Q: The target is small ribosomal subunit protein bS6 from Trichlorobacter lovleyi.

Target sequence: MRKYETIFILQPDLAEDDVKSVTDKVQDVVASLKGDFHRLDDWGTRKLAYAIRKFPRGRYYYLRFDGGAQLVAELERRLRLDEKVLRFLSVNITDEPEKKVAERKPVIEAAEAPEAAEAAAE

Starting minibinder: NEEEGWQEGETLEERREKLLDIFRALRDRIKERGELYLSNMFRKVARMLKKQFGYSEEDIERELQ

This is the structural model for those sequences.
Amino acid sequence: MRKYETIFILQPDLAEDDVKSVTDKVQDVVASLKGDFHRLDDWGTRKLAYAIRKFPRGRYYYLRFDGGAQLVAELERRLRLDEKVLRFLSVNITDEPEKKVAERKPVIEAAEAPEAAEAAAE
Amino acid sequence: NEEEGWQEGETLEERREKLLDIFRALRDRIKERGELYLSNMFRKVARMLKKQFGYSEEDIERELQ
């Protein structure tokens, strides 16, 4: 079971029932595919660097869950099809290759790379 | 590979804009609210910007300001 974080961004002025339909859907997908739901946080409305579909702002949600690749694929499929969702990004935070970045950059032998990577992400 | 984070149908420019917006949101949650559990995602998004769009370490540090 892998650890995931997903950020999804909703239209800024949705009725709370519409927001709930999205957040319920997300939780239902995690449960239905036997994922482990940890938290879903409302980060509020934030300015977007470039307007999306004429929306200059988006309502950010942060989702933390565990599951297989099939779960994250279905979650993203559902988010992609939902008109209320402007953008989303999922990240696998159990990434062993990043902690072993020697394969791409011999930085894994440089233990300080994770510390410097707050600016560089090597 | 989950590190890529591509959304189907996304243009290259749309992906860059998405990564920047999410990077800034993560930065703000960590910096202003001390939510350090976001550090892994923050680093991965920064790595995506560097590898997929050629951002330098200086570019990433400038975004931290």
């Amino acid at each position: 079971m892998r650890k995931y974080e997903t950020i999804f961004i909703l239209q800024p002025d949705l009725a709370e029932d519409d927001v709930k339909s999205v957040t319920d859907k997300v939780q239902d997908v995690v449960a239905s595919l036997k994922g482990d739901f940890h938290r879903l946080d409302d980060w509020g409305t934030r300015k977007l660097a470039y307007a999306i579909r004429k929306f200059p702002r988006g309502r950010y949600y942060y989702l933390r869950f565990d599951g297989g690749a099939q779960l994250v694929a279905e979650l993203e499929r559902r988010l992609r099809l939902d008109e209320k969702v402007l953008r989303f990004l999922s990240v696998n935070i159990t990434d062993e290759p990043e902690k072993k970045v020697a394969e791409r950059k011999p930085v894994i032998e440089a233990a300080e790379a994770p510390e410097a990577a707050e600016a560089a992400a090597e | 590979n989950e590190e890529e984070g591509w959304q189907e149908g996304e243009t290259l420019e749309e992906r860059r804009e998405k990564l920047l917006d999410i990077f800034r949101a993560l930065r703000d949650r960590i910096k202003e609210r001390g939510e350090l559990y976001l550090s892994n995602m923050f680093r991965k998004v920064a790595r995506m910007l560097k590898k997929q769009f050629g951002y330098s370490e200086e570019d990433i540090e400038r975004e931290l300001q």

A: All structures and outcomes here are computed predictions, not laboratory measurements.

Q: What do D21N, R24V and K51R do in the first trial?

A: Together they are predicted to be helpful, and the result becomes the working design. Binder Asp21, in helix 1, lies against target Leu48 and hydrogen-bonds to the Ala49 backbone. Asn21 keeps both contacts and adds hydrogen bonds to the target's Tyr50 backbone and, through its own backbone, to Tyr60. An amide can donate hydrogen bonds where a carboxylate cannot, which may suit this loop. Binder position 24 stays peripheral and 51 stays clear of the target, though no mutation is tested alone.

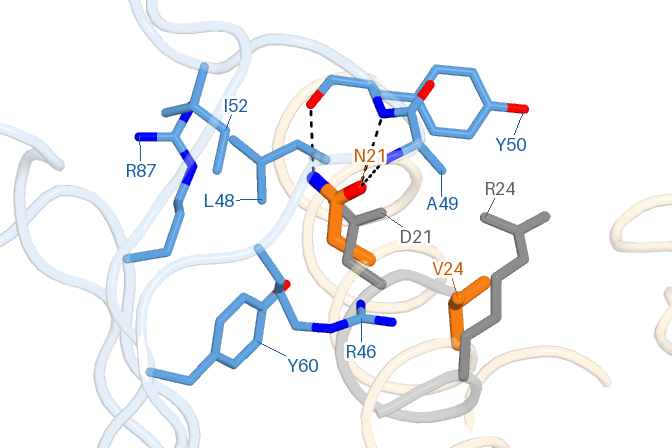
D21N and R24V, with old side chains in gray, new ones in orange, and target residues including Leu48, Ala49 and Tyr50 in blue. The close-ups each come from a single predicted structure, whose polar contacts are dashed; the description keeps to bonds found in a majority of the models.

Q: What about N21L, V24W, A25F and M41D?

A: Predicted binding is much weaker, and the binder cannot be placed reliably. Its Asn21 loses the amide, positions 24 and 25 become bulky, and a charge replaces Met41, which lies against the target's hydrophobic Ile7, Leu89 and Val91 in the working design. Any of these could be responsible, and none is kept.

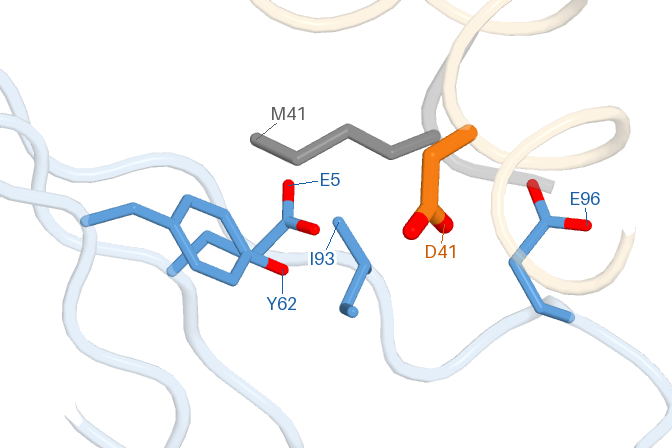
M41D with target Glu5, Tyr62 and Ile93, the old binder overlaid on the new pose.

Q: And Y37R with M41F?

A: They are predicted to be harmless but bring no gain, so the working design stands. In binder helix 2, Phe41 keeps methionine's contacts and also reaches target Thr6. Binder Arg37 gives up tyrosine's packing and its hydrogen bond to target Asp41, and puts a positive charge near target Arg39. The effects may offset each other.

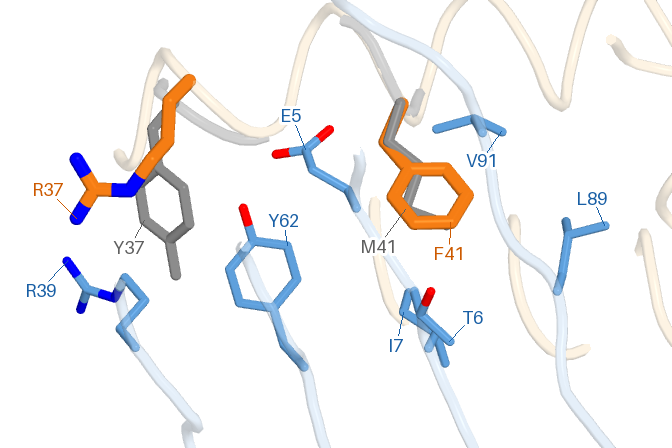
M41F and Y37R with target Thr6, Ile7 and Arg39.

Q: How do R33K, Y37H, N40S and R51E fare?

A: Predicted binding is about the same, and they are dropped. Binder His37 retains only Tyr62 among tyrosine's target partners, while Ser40 trades asparagine's contacts with target Glu96 and Pro97 for a brush with Ile93. Binder positions 33 and 51 make little or no contact.

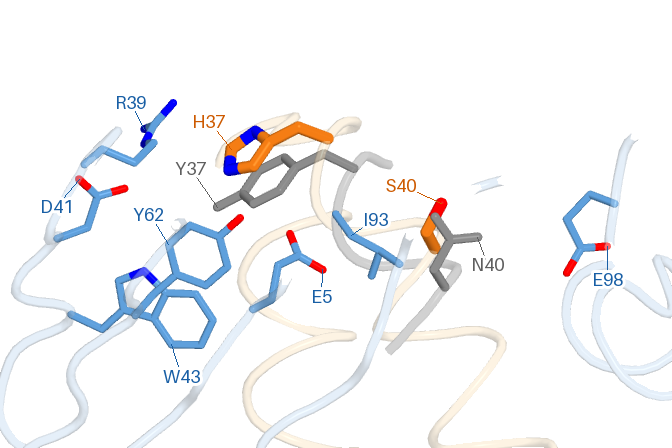
Y37H and N40S with target Arg39, Tyr62 and Ile93.

Q: What happens with M41F and R43K?

A: The modelled interface improves, and both join the working design. Binder Phe41 again adds Thr6 to the target patch of Glu5, Ile7, Leu89 and Val91, while Lys43 loses arginine's salt bridge to target Glu96. A ring may cover these strands more fully, but the gain belongs to the pair.

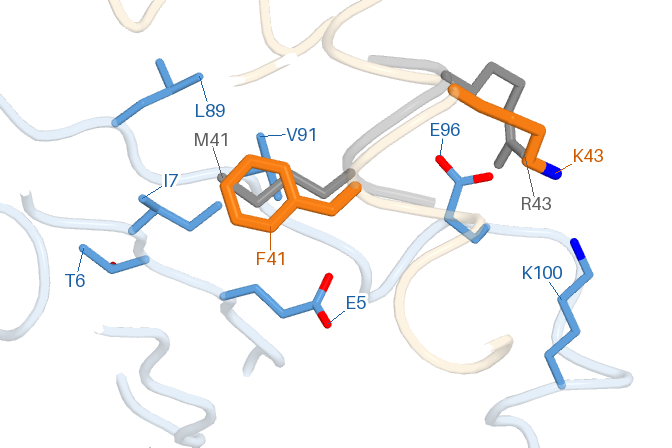
M41F and R43K with target Ile7, Leu89, Val91 and Glu96.

Q: Does Y37H with F41M change anything?

A: The pair is predicted to be harmless, and is not adopted. Binder Met41 lets go of target Thr6 but still covers the hydrophobic patch. Binder His37 stays against target Tyr62 and exchanges Arg39 for Val101.

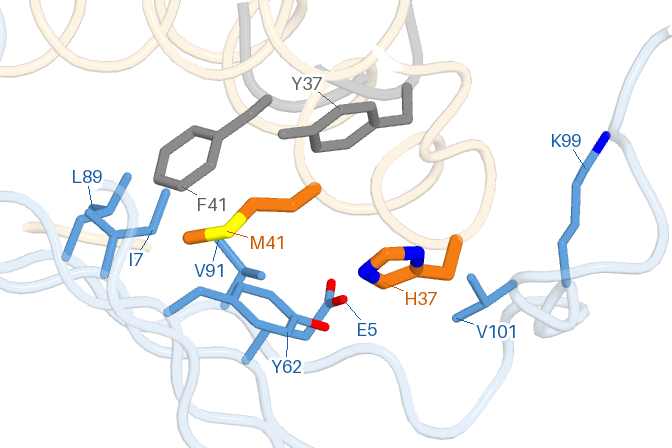
F41M and Y37H with target Ile7, Tyr62 and Val101.

Q: What comes of R16M, I22L and E63M?

A: Predicted binding is weaker, so they are discarded. Binder Leu22 meets target Ile7 and Leu89 as isoleucine does, but the binder moves, and its Ala25 and Leu26 leave target Trp43. Binder Met63 loses glutamate's hydrogen bond to target Tyr50, and Met16 loses arginine's faint contact there. Either the altered branching or the looser hold on Tyr50 could matter.

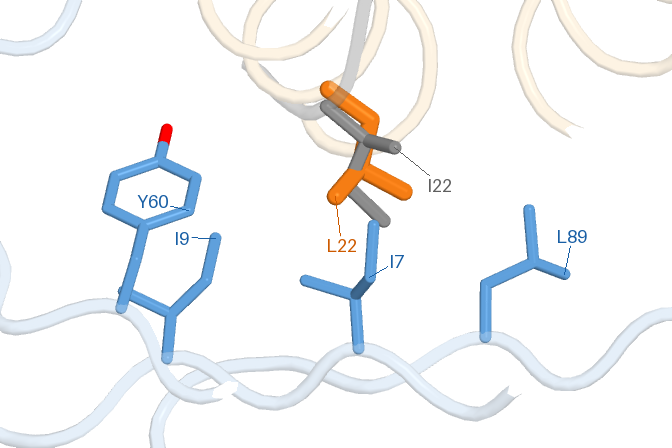
I22L with target Ile7, Ile9 and Leu89, the old binder overlaid on the new pose.

Q: And N21D, S39I and F41M?

A: The modelled interface deteriorates sharply, and the working design stays. Binder Asp21 keeps the hydrogen bond to target Ala49 but loses those to Tyr50 and Tyr60. Binder position 39 remains off the interface, and Met41 lacks the ring's contacts with target Thr6 and Leu89. Since F41M is tolerated in an earlier trial, the lost hydrogen bonds seem the likelier cause.

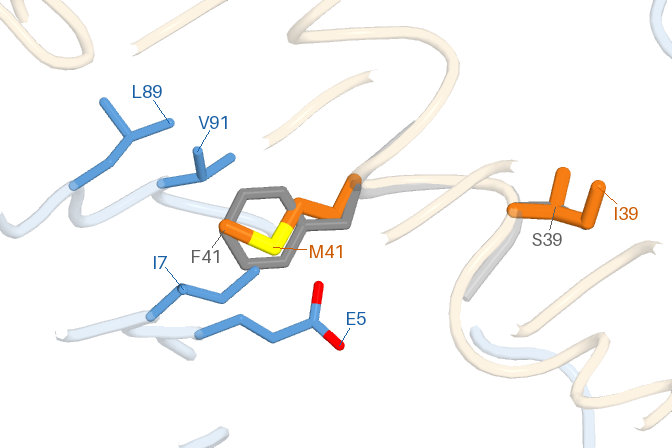
F41M and S39I with target Ile7, Leu89 and Val91, the old binder overlaid on the new pose.

Q: How about L12P, Y37H and F41M?

A: Predicted binding hardly changes, and none is retained. Binder position 12 has no lasting partner either way. Binder His37 loses target Arg39, and Met41 loses target Thr6 and Leu89, so these contacts appear dispensable here.

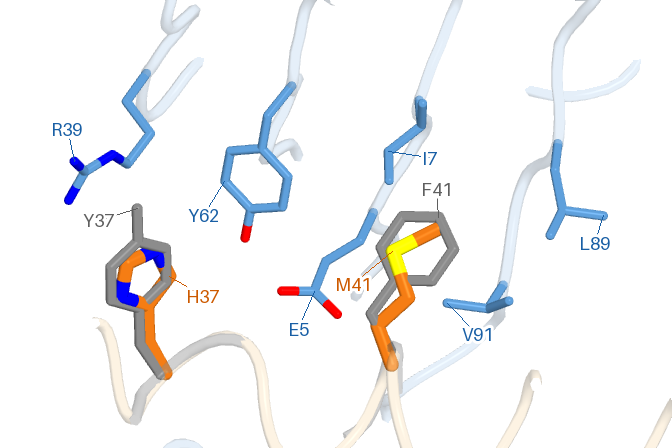
F41M and Y37H with target Ile7, Arg39 and Tyr62, the old binder overlaid on the new pose.

Q: What do E8I, K31E, N40S and F41M give?

A: They are predicted to be harmless, leaving the working design as it is. Binder Ile8 rests on target Arg80, which glutamate only grazes, and Ser40 adds target Ile93. Binder Met41 again covers less than phenylalanine, and position 31 stays free. Small gains and losses may balance.

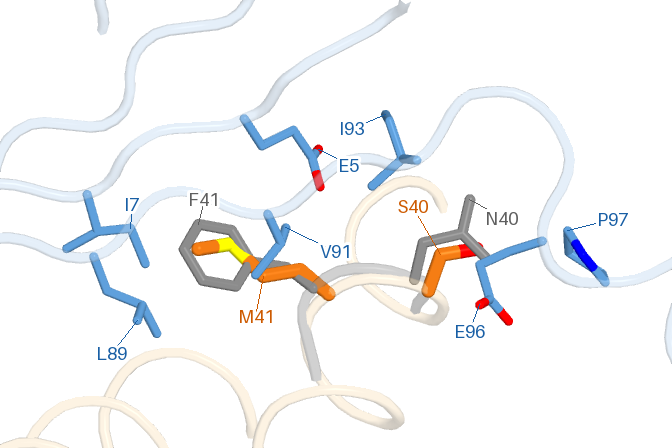
F41M and N40S with target Val91, Ile93 and Glu96, the old binder overlaid on the new pose.

Q: What about E8Y, R16V and A25W?

A: This set is predicted to be very harmful and is rejected. Binder Trp25 meets the same target residues as alanine, Trp43, Arg46 and Tyr60, but nearby binder Asp28 loses its salt bridge to Arg46. The large ring may crowd a site suited to a methyl group. That is uncertain, because binder Val16 also loses a light contact with target Tyr50, and Tyr8 forms a backbone hydrogen bond to target Arg80.

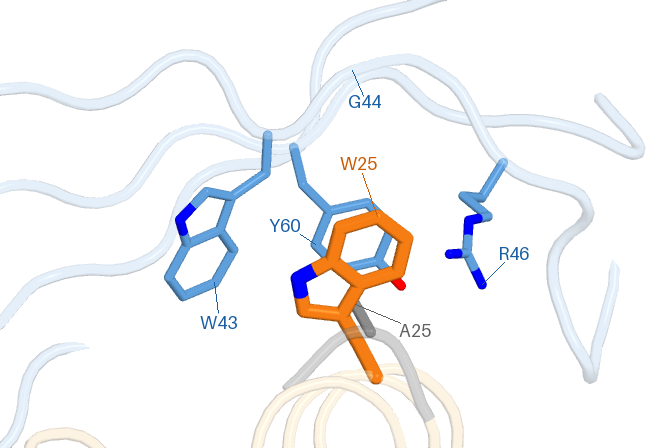
A25W with target Trp43, Arg46 and Tyr60.

Q: And N21D with F41M?

A: Predicted binding is far weaker, and neither is kept. Binder Asp21 again loses the hydrogen bonds to target Tyr50 and Tyr60, and Met41 loses target Thr6 and Leu89. The drop evidently does not require S39I, and F41M is tolerated in other combinations, which points to N21D.

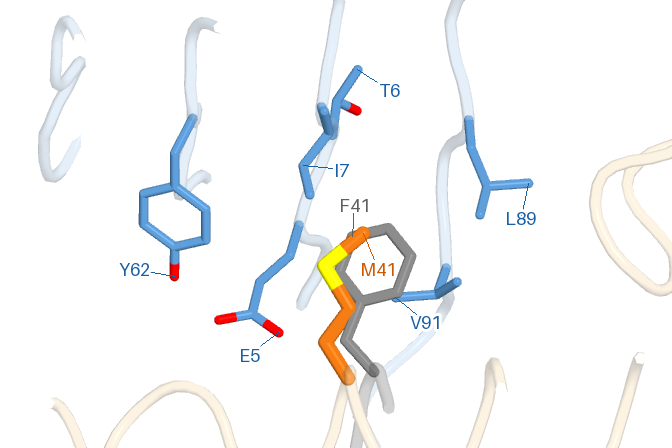
F41M with target Thr6, Ile7, Leu89 and Val91.

Q: How do R27H, E32N, Y37H and N40S turn out?

A: Predicted binding is stronger, and all four enter the working design. Binder Ser40 hydrogen-bonds to target Glu96, where asparagine only rests against it. Binder His37 merely skims tyrosine's target partners Arg39 and Tyr62, and positions 27 and 32 stay out of contact. The binder resettles, with its Glu14 against target Arg87. Y37H and N40S also appear together in an earlier neutral trial, so the contacts do not fully explain the gain.

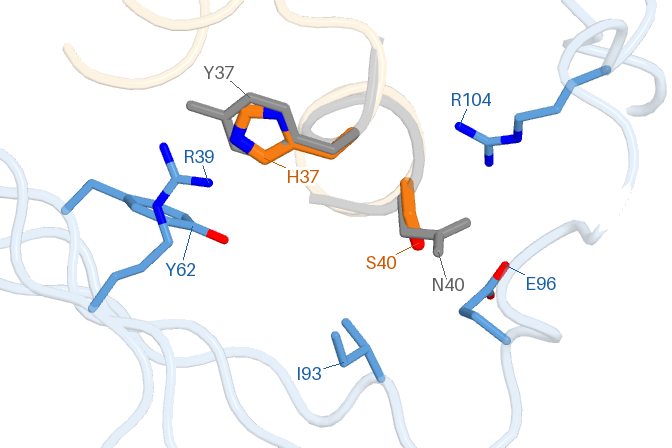
Y37H and N40S with target Arg39, Tyr62 and Glu96, the old binder overlaid on the new pose.

Q: What follows from L19I, H27M and I30L?

A: The modelled interface deteriorates severely, leaving no dependable placement, and they are dropped. Of the binder residues replaced, only Leu19 consistently touches the target, at Leu89. Isoleucine branches nearer the backbone and might disturb that fit or the helix, but the cause is unresolved.

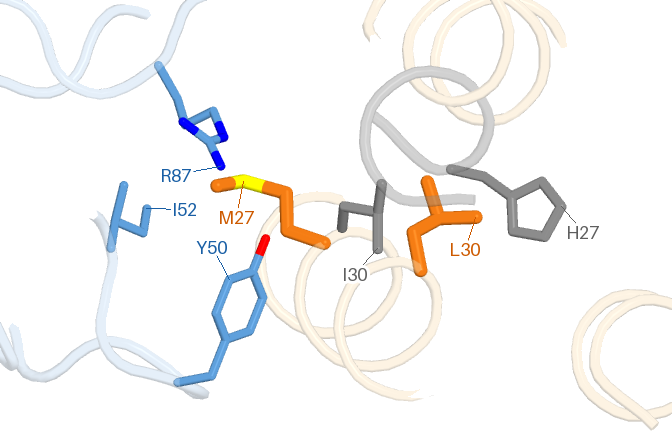
H27M and I30L with target Tyr50, Ile52 and Arg87, the old binder overlaid on the new pose.

Q: And N21D, H27K and S40Y?

A: They are predicted to be strongly harmful, so the working design holds. Binder Asp21 gains a salt bridge to target Arg87 but loses its packing and hydrogen bond with Tyr50. Binder Tyr40 spreads over the target loop around Glu96, hydrogen-bonding to Asp95 instead, and position 27 stays free. Every return to Asp21 loses the bond to target Tyr50, suggesting that it matters more than the new salt bridge.

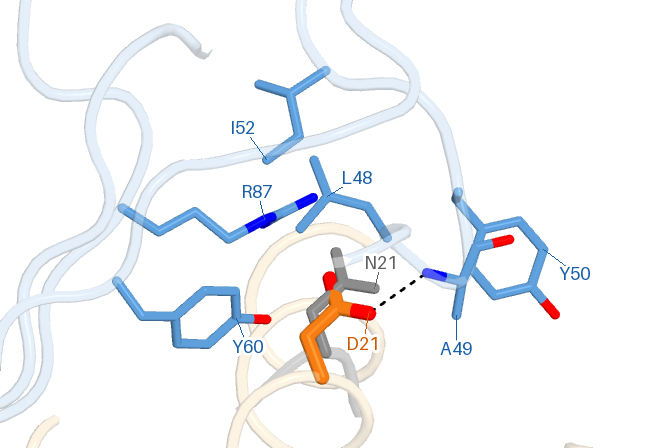
N21D with target Ala49, Tyr50, Tyr60 and Arg87.

Q: What do N21Y and F42L do?

A: Predicted binding is much weaker, and both are set aside. Binder Tyr21 keeps a hydrogen bond to the target's Tyr50 backbone and reaches Ile52, but loses the bonds to Ala49 and Tyr60. Binder Leu42 newly touches target Ile108. Asparagine's whole bonding pattern may be needed, though replacing Phe42 could also unsettle the binder's own fold.

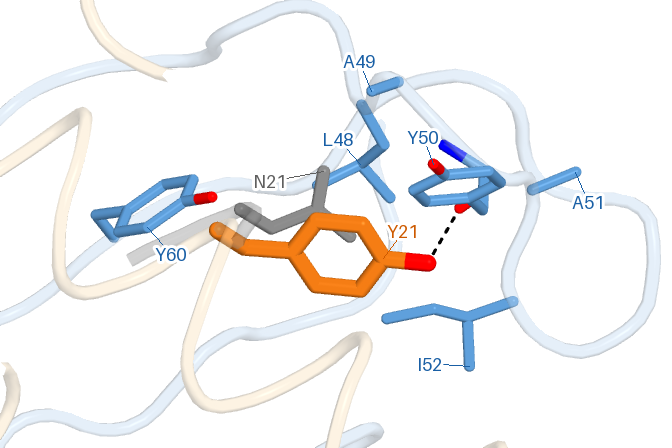
N21Y with target Leu48, Ala49, Tyr50 and Ile52.

Q: How about E4W and S40T?

A: The modelled interface is about as good as before, and neither is carried forward. Binder Trp4 reaches target Tyr4 and Val72 from a previously unengaged loop position. Binder Thr40 touches target Ile93 in place of serine's bond to Glu96. The added hydrophobic contact brings no net benefit.

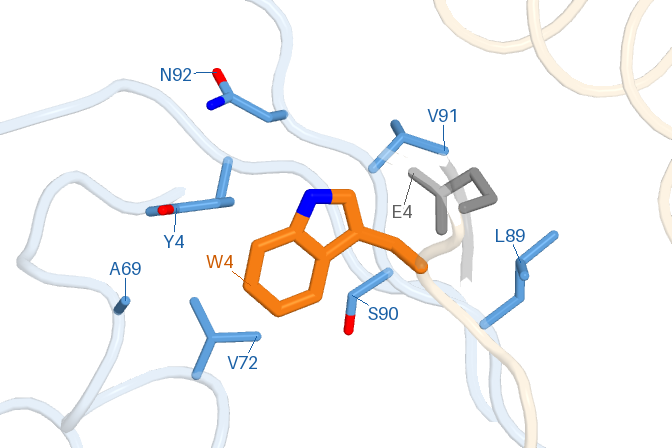
E4W with target Tyr4 and Val72.

Q: What happens with K18Y, H37D, L38F and S40N?

A: The modelled interface deteriorates greatly, and the working design is unchanged. Binder Tyr18 stays against target Arg87, now with a hydrogen bond, and reaches Leu89, but loses lysine's bond to the Phe88 backbone. Binder Asp37 forms a salt bridge with target Arg39, which binder Phe38 also touches while keeping leucine's partners Trp43 and Tyr62. Binder Asn40 loses the hydrogen bond to target Glu96. The two new rings may push the binder out of place despite the added contacts, but no single mutation can be blamed.

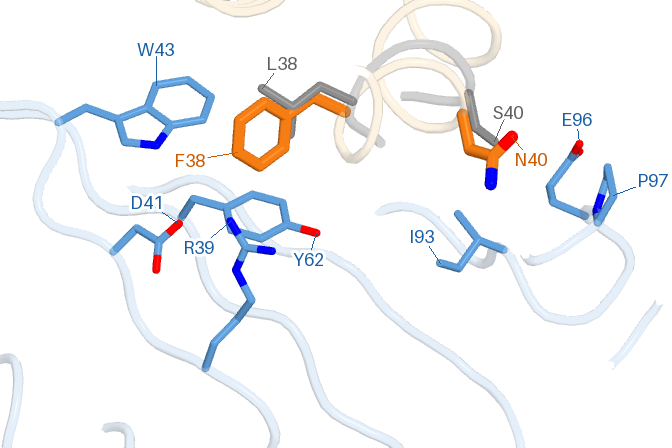
L38F and S40N with target Arg39, Trp43, Tyr62 and Glu96.

Q: And V24I with F41M?

A: They are predicted to be harmless, without displacing the working design. Binder Ile24, like valine, sits at the rim near target Ala49. Binder Met41 reaches the same target residues as phenylalanine here, Glu5, Ile7, Leu89 and Val91, consistent with either side chain serving.

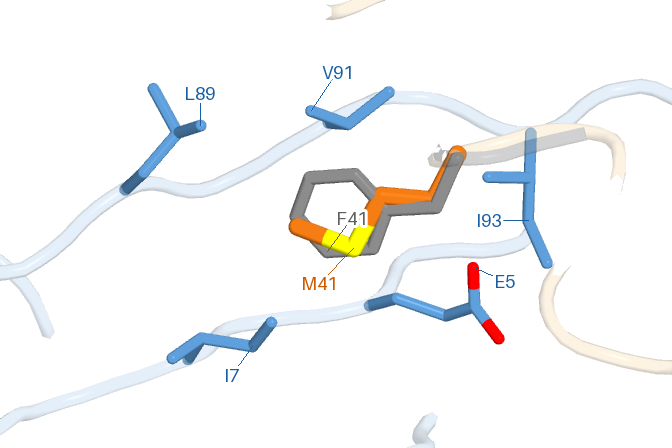
F41M with target Glu5, Ile7, Leu89 and Val91, the old binder overlaid on the new pose.

Q: Which design is best overall?

A: It is the working design from the thirteenth trial, carrying D21N, R24V, R27H, E32N, Y37H, N40S, M41F, R43K and K51R. Its predicted binding is far stronger than the starting design's, and its interface is modelled with confidence.

Final minibinder: NEEEGWQEGETLEERREKLLNIFVALHDRIKNRGELHLSSFFKKVARMLKRQFGYSEEDIERELQ

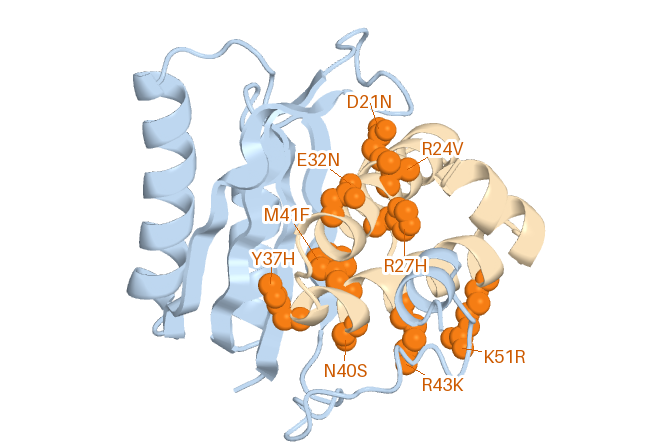
The whole final complex, with the target in pale blue, the binder in pale orange, and side chains that differ from the start as orange spheres.

Q: What does this target want from a binder?

A: Most clearly, the predictions favor asparagine at binder position 21, hydrogen-bonded to the target backbone at Ala49 and Tyr50. Every trial replacing it, with aspartate, leucine or tyrosine, fares far worse. They also favor hydrophobic cover for the target's strands: binder Leu19, Ile22, Leu26 and phenylalanine or methionine at 41 over target Ile7, Leu89 and Val91, and binder Ala25 and Leu38 against target Trp43. Around that core, the best design has polar links from binder Lys18, Asp28 and Glu63 to target Phe88, Arg46 and Tyr50 respectively, and from binder Ser40 and Lys44 to target Glu96. Binder positions 37 and 40 tolerate several side chains.

The predictions argue against large rings at binder position 25 and aspartate at 41, and suggest caution with rings at 18 and 38 or swaps between leucine and isoleucine at 19 and 22. These warnings are inferences, since each comes from mutations made in combination.